# Nanobody mutations at an acyltransferase surface

The target was an acyltransferase from the Terrabacteria group.

Target sequence: MTIGRGDVWVPEPESPLGGFIIEDDVIICAGAKIVCARGFLTVGKGAVIGANAVVTKSVPAGEIWAGCPARKIGTR

Starting nanobody: QVQLQESGGGLVQPGGSLRLSCAASGDISNMLLLGWYRQSPGKQRELVATIYSDGDTDHVYSVKGRFTISRENAKNAWYLQMNSLKPEDTGVYYCHAFFEDDRESWGQGTQVTVSS

The two are predicted to dock like this:
Amino acid sequence: MTIGRGDVWVPEPESPLGGFIIEDDVIICAGAKIVCARGFLTVGKGAVIGANAVVTKSVPAGEIWAGCPARKIGTR
Amino acid sequence: QVQLQESGGGLVQPGGSLRLSCAASGDISNMLLLGWYRQSPGKQRELVATIYSDGDTDHVYSVKGRFTISRENAKNAWYLQMNSLKPEDTGVYYCHAFFEDDRESWGQGTQVTVSS
């Protein structure tokens, strides 16, 4: 699955719930999940999240991540 | 450091069932993922099922409908119920925990053999 244009999203101050931001040109393949139990998670511009990957922390721009938990396996 | 111990593996005929248990010897309240993996001879270790910190679960396609991961909060343990077992399910099964601070723990593995 490809997720389109990302926006900067910031949760309300003092929220106990986590939040996430998916920046522009990110590709999220089928079955991928983003797990954000606390704090804030950003998937940086142009990053690729592999099929069935489980992302547990921010992914730097342009990096390719896969696995459970997802880890860097390359760059675009 | 949390230590994990699997139990419940063994030899079973095709179509049979097994229940794997994982007991944790420490605090797992800050976990993000609890899960089960398996490794067949000559293959890489692969994910089987996951429980997330919010209680949601996920199973890989090849076991969906046959295997069920579950957690018992009061006993600091989680389980893999394996039904309708097939020879391709043969392998060493590992329980796994991954925490908010990027630490993870693995069990030593328990053998599951499905043979006619």
């Amino acid at each position: 699955m490809t997720i389109g244009r990302g926006d900067v999203w910031v949760p309300e101050p003092e929220s106990p719930l986590g939040g996430f931001i998916i920046e522009d040109d990110v590709i999220i393949c089928a079955g991928a999940k983003i797990v954000c139990a606390r704090g804030f998670l950003t998937v940086g511009k142009g990053a690729v999240i592999g099929a069935n990957a489980v992302v547990t922390k921010s992914v730097p721009a342009g990096e390719i991540w896969a696995g459970c938990p997802a880890r860097k396996i390359g760059t675009r | 450091q949390v230590q994990l111990q699997e139990s419940g593996g063994g030899l079973v005929q095709p179509g049979g069932s097994l229940r794997l248990s994982c007991a944790a010897s420490g605090d797992i309240s800050n976990m993000l993922l609890l899960g089960w993996y398996r490794q067949s001879p000559g293959k890489q270790r692969e994910l089987v099922a996951t429980i997330y910190s919010d209680g949601d679960t996920d199973h890989v396609y090849s076991v969906k409908g046959r295997f069920t991961i579950s957690r018992e909060n009061a006993k600091n343990a989680w389980y893999l119920q394996m039904n309708s077992l097939k020879p391709e399910d043969t392998g060493v099964y590992y329980c796994h925990a991954f925490f908010e601070d990027d630490r993870e723990s693995w069990g030593q593995g328990t053998q599951v053999t499905v043979s006619s």

All structures and effects on binding described here were computed predictions, and none was measured at the bench.

## CDR2 and the surface around target V35

Round 1 introduced S53->F and D54->N in CDR2 and F98->D in CDR3, numbering sequentially along each chain. The starting nanobody had no reliable pose, so the old residues had no contacts to assign. Predicted affinity improved greatly, and this variant became the current lead.

Binder F53 lay against target P11 through E14 and V35 through A37, while N54 only grazed target W9 and P11. Binder D98 hydrogen-bonded to target T56, rested on P69 and formed a salt bridge with R71. An aromatic anchor and a matched charge plausibly settled the pose, though their shares could not be separated.

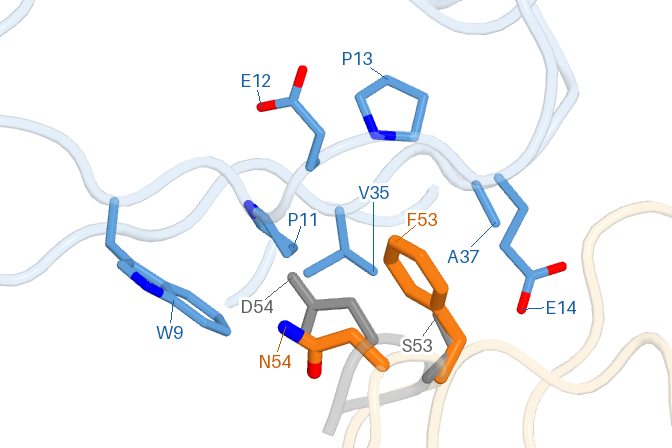
S53->F and D54->N near target W9, P11 to E14, V35 and A37, with old side chains gray, new ones orange and target residues blue. Each close-up shows one of several predicted models, with close polar atoms joined by dashes; the discussion ignores those that don't recur across predictions.

Round 2 combined L33->F, Y52->F and D56->E. Binder L33 had touched target V54, T56 and P69, Y52 had covered target W9, K33 and V35, and D56 had leaned on that same W9. The variant was predicted to be a poorer binder than the current lead.

Binder F33 added target C68, F52 traded target W9 for V54, and E56 hydrogen-bonded to target W9. Although binder N30 gained a hydrogen bond, CDR3 lost polar links to target T56, R38 and R71, which may have outweighed the gains.

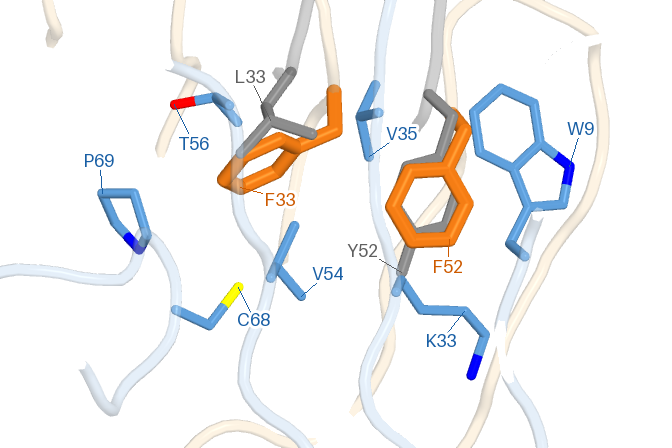
L33->F and Y52->F among target W9, K33, V35, V54, T56, C68 and P69.

Round 3 tried F53->K and E104->L, replacing the ring beside target P11 and V35 and an acid paired with target R71. The model estimated that binding diminished sharply. No dependable pose remained. Lysine was probably a poor substitute for a broad nonpolar face, and leucine could not preserve the salt bridge.

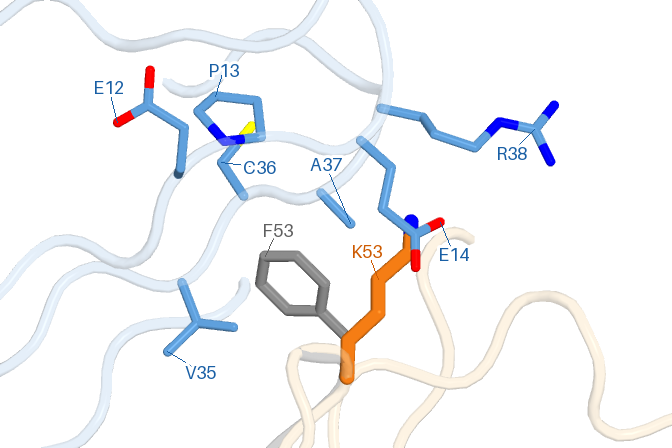
F53->K, overlaid on the earlier pose, beside target E12 to E14 and V35 to R38.

## The patch around target T56 and P69

Round 4 made L33->Y and D98->S. The leucine had sat on target V54, T56 and P69, and the aspartate had engaged target T56, P69 and R71. The variant was expected to fall short of the current lead in binding.

Binder Y33 touched target V54 and C68, while S98 hardly reached target T56 and P69. Binder D102 picked up a salt bridge to target R71, but framework residues Y37, L47 and H96 lost their hold on target C68 and P69, suggesting that this whole patch had loosened.

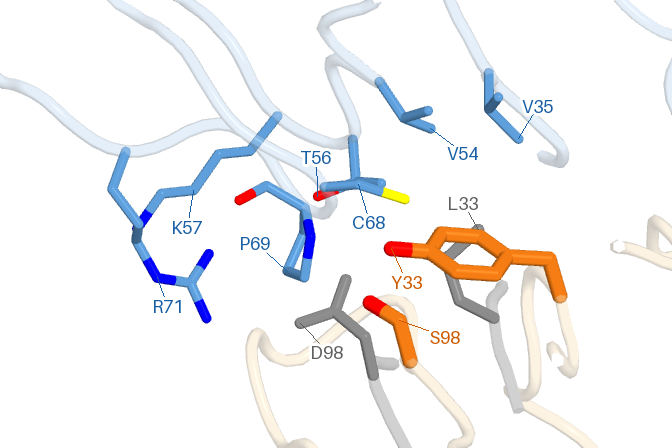
L33->Y and D98->S with target V54, T56, C68, P69 and R71.

Round 5 brought L32->F, D102->F and E104->V. The old residues had met, respectively, target V35 and T56, target K57, and target R71. My read of the prediction was a probable large loss in affinity. The nanobody could no longer be placed with confidence. Crowding at binder position 32 was one possible cause, and losing the E104 salt bridge was another.

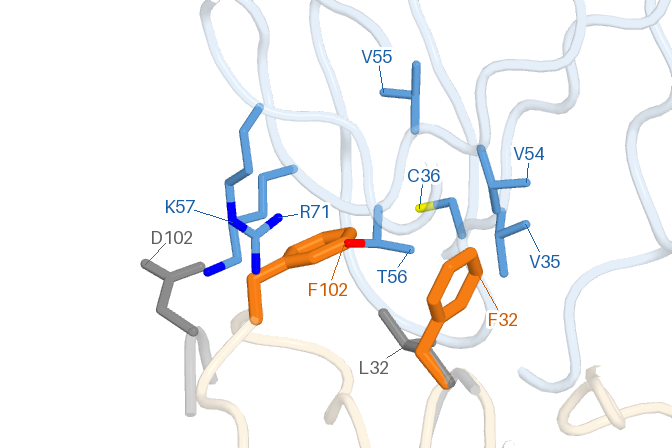
L32->F and D102->F, overlaid on the earlier pose, near target V35, T56, K57 and R71.

Round 6 tested L33->M, D58->E and D98->L. Binder L33 and D98 had shared target T56 and P69, while binder D58 had paired with target K33. Predicted affinity was reduced.

Binder E58 kept the salt bridge, but M33 retained only target V54, and L98 only target P69. Binder D102 took over the hydrogen bond to target T56, yet the same framework contacts disappeared as in round 4. Both rounds changed binder positions 33 and 98, so that pair may have helped seat the framework.

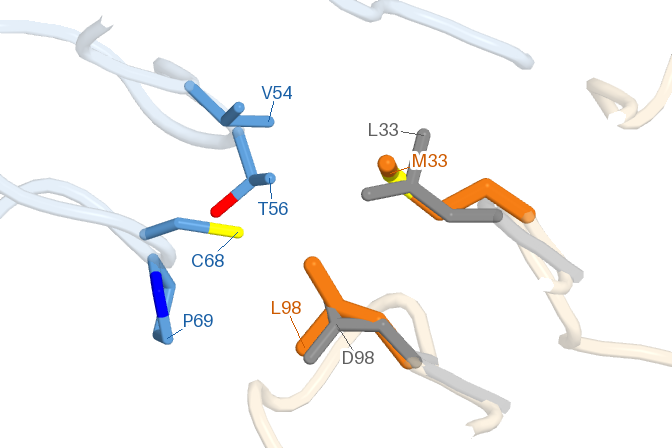
D98->L and L33->M near target V54, T56, C68 and P69, with the old binder overlaid on the new pose.

## Target R38 and the CDR2 aromatics

Round 7 paired Y52->V with E100->F. The tyrosine had covered target W9, K33 and V35, and the glutamate had lain along target R38, hydrogen-bonding to its backbone. The result was predicted to be a much poorer binder than the current lead, and it had no trustworthy pose. Valine probably lacked the ring's reach, while phenylalanine offered neither the glutamate's hydrogen bonding nor its charge.

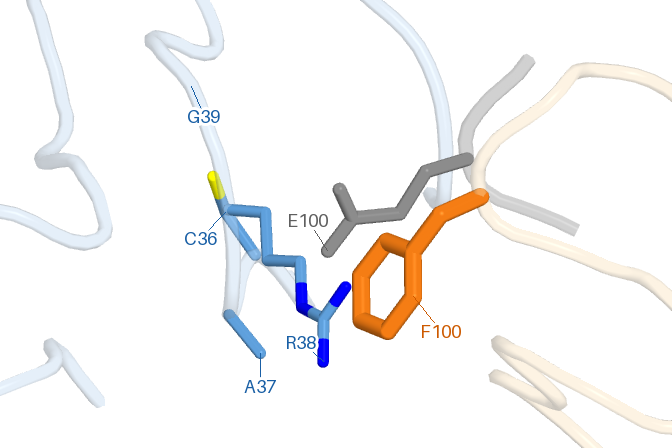
E100->F beside target C36, A37, R38 and G39.

Round 8 made T50->L and E100->D. Binder T50 had only brushed target C68, and E100 had contacted target R38 without a salt bridge. The model estimated that binding was boosted, and both mutations entered the current lead.

Binder L50 now packed against target C68, and D100 formed a salt bridge with target R38. The larger nonpolar side chain seemingly closed a gap, while the shorter acid placed its charge better. Either could have driven the gain.

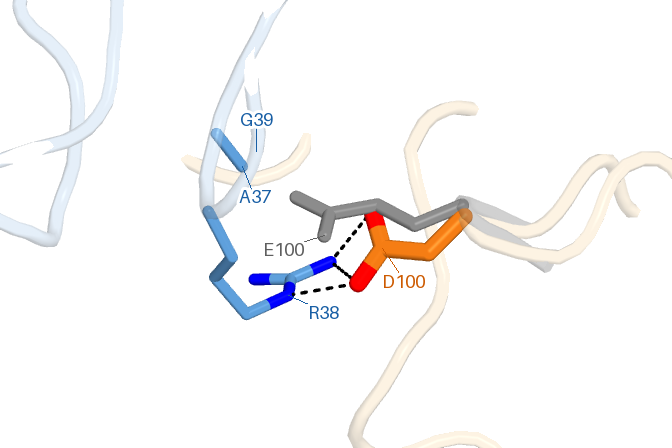
E100->D beside target A37, R38 and G39.

Round 9 tried L33->Y and F53->Y. The leucine had contacted target V54, T56 and P69, and the phenylalanine target P11, P13, E14 and V35 through A37. Binding was expected to fall far short of the current lead's.

Binder Y53 hydrogen-bonded to the backbone of target E12 but left P13 and C36. Binder Y33 exchanged target P69 for C68, and D98 lost target T56 and P69. The new hydrogen bond apparently could not repay the disturbed packing.

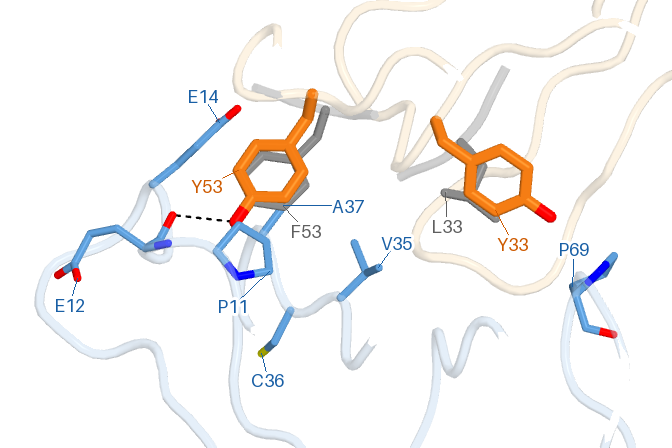
F53->Y and L33->Y with target P11, E12, E14, V35, A37 and P69.

Round 10 introduced Y52->W and D58->N, changing the ring on target W9, K33 and V35 and the acid paired with that K33. I read the prediction as a likely steep drop in affinity.

The nanobody adopted a different pose, with W52 on target A37 and T56, and N58 on target W9 and V35. A bulkier ring, a missing salt bridge or both may have made the earlier arrangement unfavorable.

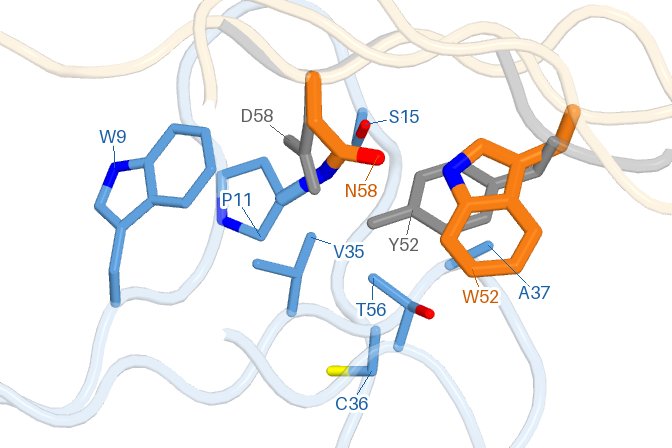
Y52->W and D58->N near target W9, V35, A37 and T56, with the old binder overlaid on the new pose.

Round 11 made Y52->I and F53->I, replacing the rings that flanked target V35 and reached toward target W9 and P11. Predicted affinity was greatly reduced, and no convincing pose emerged. Hydrophobicity alone seemed insufficient, perhaps because branched isoleucines could not reproduce flat aromatic surfaces.

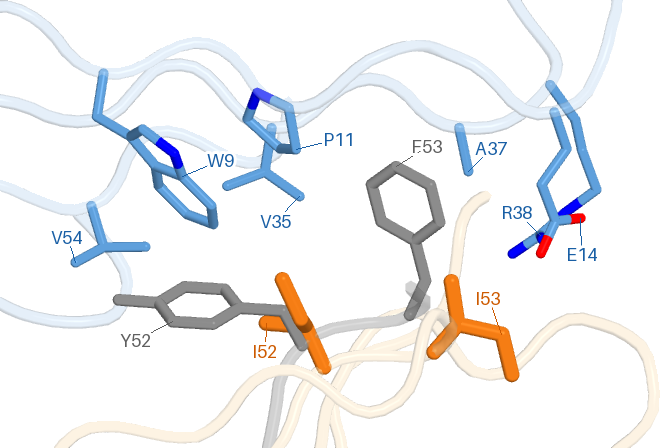
F53->I and Y52->I, overlaid on the earlier pose, near target W9, P11, E14, V35 and A37.

## CDR1, CDR3 and the target's basic residues

Round 12 combined S29->P with H96->Y. Binder S29 had skimmed target R38, and H96 had rested on target P69. Against the current lead, this was predicted to be a far poorer binder.

Binder Y96 kept target P69, but P29 made no lasting contact. The backbones of binder N30 and M31 lost their hydrogen bonds to target R38, and L33 left target V54. Proline may have distorted CDR1, although the larger ring at position 96 could also have contributed.

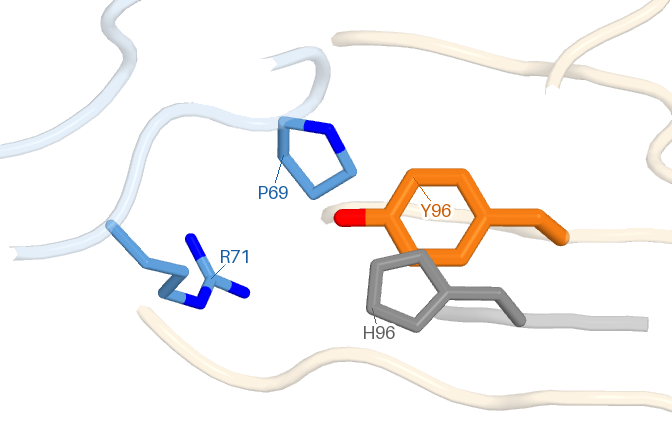
H96->Y beside target P69 and R71.

Round 13 tested D56->E and D102->W, whose aspartates had touched target W9 and K57, respectively. The model estimated stronger binding, and both mutations were carried into the current lead.

Binder E56 stayed on target W9, while W102 spread across target K57, W65 and R71. Target K57 also gained a salt bridge to binder D98 and a hydrogen bond to the backbone of binder F99. An indole suits both aromatic neighbors and the long stems of basic side chains, so the tryptophan offered a plausible explanation, but it was never tested alone.

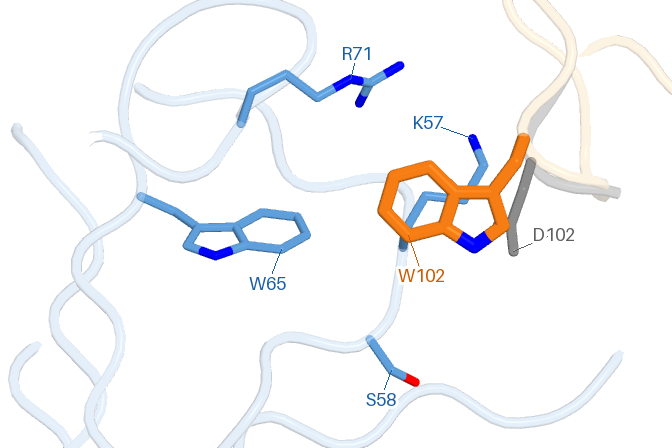
D102->W with target K57, S58, W65 and R71.

Round 14 made I28->V and N30->R in CDR1. Binder I28 had no persistent contact, whereas the N30 backbone had hydrogen-bonded to target R38. The variant was expected to bind less well than the current lead.

Binder V28 remained unengaged, and R30 put a positive charge close to target R38. Binder M31 lost its backbone bond to that arginine, and L33 left target P69. Charge repulsion seemed the likeliest cause.

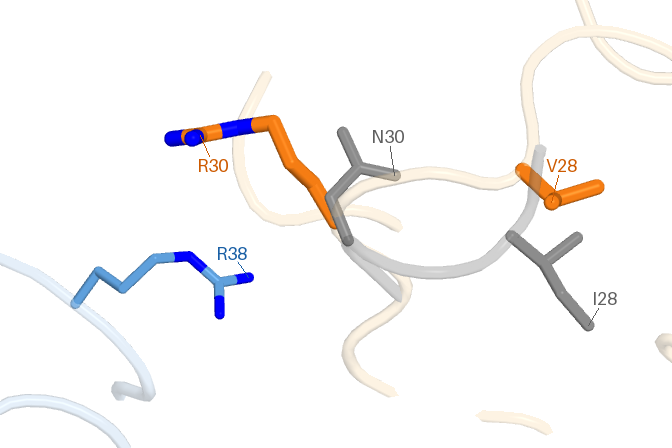
N30->R and I28->V with target R38.

Round 15 brought S29->W, D98->V and D101->W. Binder S29 and D101 had only grazed target R38 and K57, respectively, while D98 had engaged target T56, K57, P69 and R71. My reading of the model was that affinity probably fell a long way. No reliable pose survived. Losing the aspartate's polar network was a likely factor, though the bulky tryptophans may also have interfered.

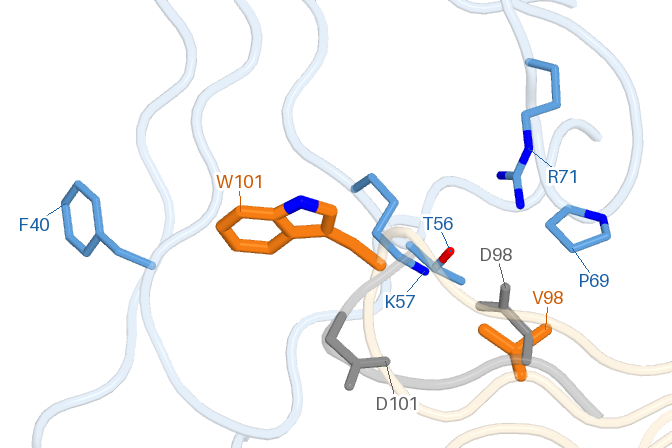
D98->V and D101->W, overlaid on the earlier pose, near target F40, T56, K57, P69 and R71.

Round 16 tried L32->S and N54->A. The leucine had packed against target V35, A37 and T56, and the asparagine had brushed target W9 and P11. Computed affinity was sharply reduced.

Both new residues made only glancing contacts. Binder L33 also lost target V54 and P69, and F53 lost target V35. I inferred that L32 had filled a central space and supported its neighbors, a job for which serine was too small and polar.

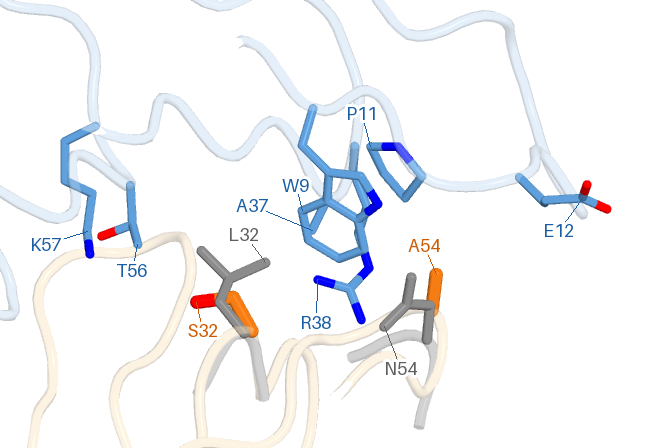
L32->S and N54->A near target W9, P11, E12, A37, R38 and T56.

Round 17 paired M31->I with D98->F. The methionine's backbone had bonded to target R38, and the aspartate had held target T56, K57, P69 and R71. The mutations were predicted to leave a much poorer binder than the current lead.

The pose shifted. Binder F98 lay on target T56 and P69 without polar bonds, and I31 made no steady contact. Binder N30 and F99 lost their backbone hydrogen bonds, and W102 left target W65. Packing at position 98 apparently could not replace charge, though isoleucine may also have disturbed CDR1.

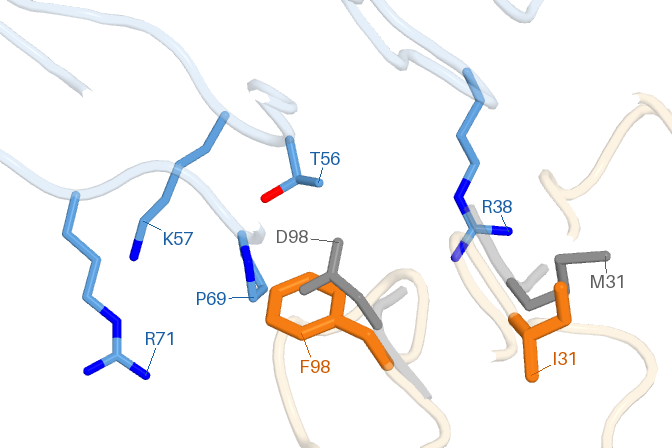
D98->F and M31->I with target R38, T56, K57, P69 and R71.

## The whole interface

The best design came from round 13 and carried T50->L, S53->F, D54->N, D56->E, F98->D, E100->D and D102->W. It was predicted to bind far better than the start, with moderate confidence in the modelled interface.

Final sequence: QVQLQESGGGLVQPGGSLRLSCAASGDISNMLLLGWYRQSPGKQRELVALIYFNGETDHVYSVKGRFTISRENAKNAWYLQMNSLKPEDTGVYYCHADFDDWRESWGQGTQVTVSS

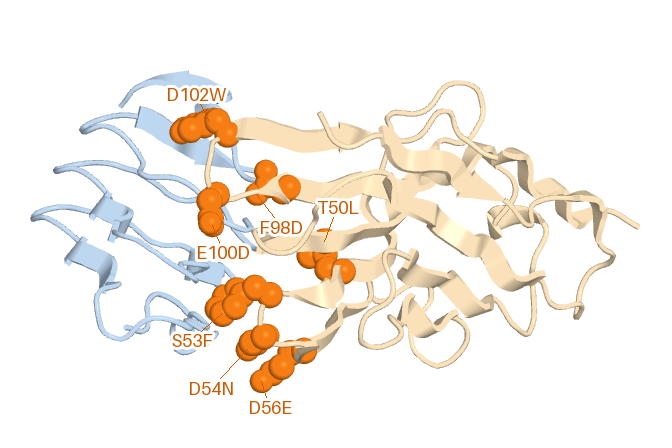
The final complex, with the target pale blue, the binder pale orange and side chains that differ from the start as orange spheres.

The predictions favored a closely fitted nonpolar center: binder Y52 and F53 across target W9, P11 and V35, and leucines at binder positions 32 and 33 over target V35, V54 and T56. Binder Y37, L47, L50 and H96 held target C68 and P69.

Around that center, they favored acids facing the target's basic residues, with binder D58 at target K33, D100 at target R38, E104 at target R71, and D98 between target K57 and R71. Tryptophan suited binder position 102, beside target W65, and CDR1 held target R38 through its backbone.

The predictions disfavored variants that replaced the CDR2 aromatics, resized the CDR1 leucines, neutralized the salt-bridging acids, or put proline or positive charge in CDR1 near target R38. Because mutations always came in groups, these preferences for individual positions remained inferences.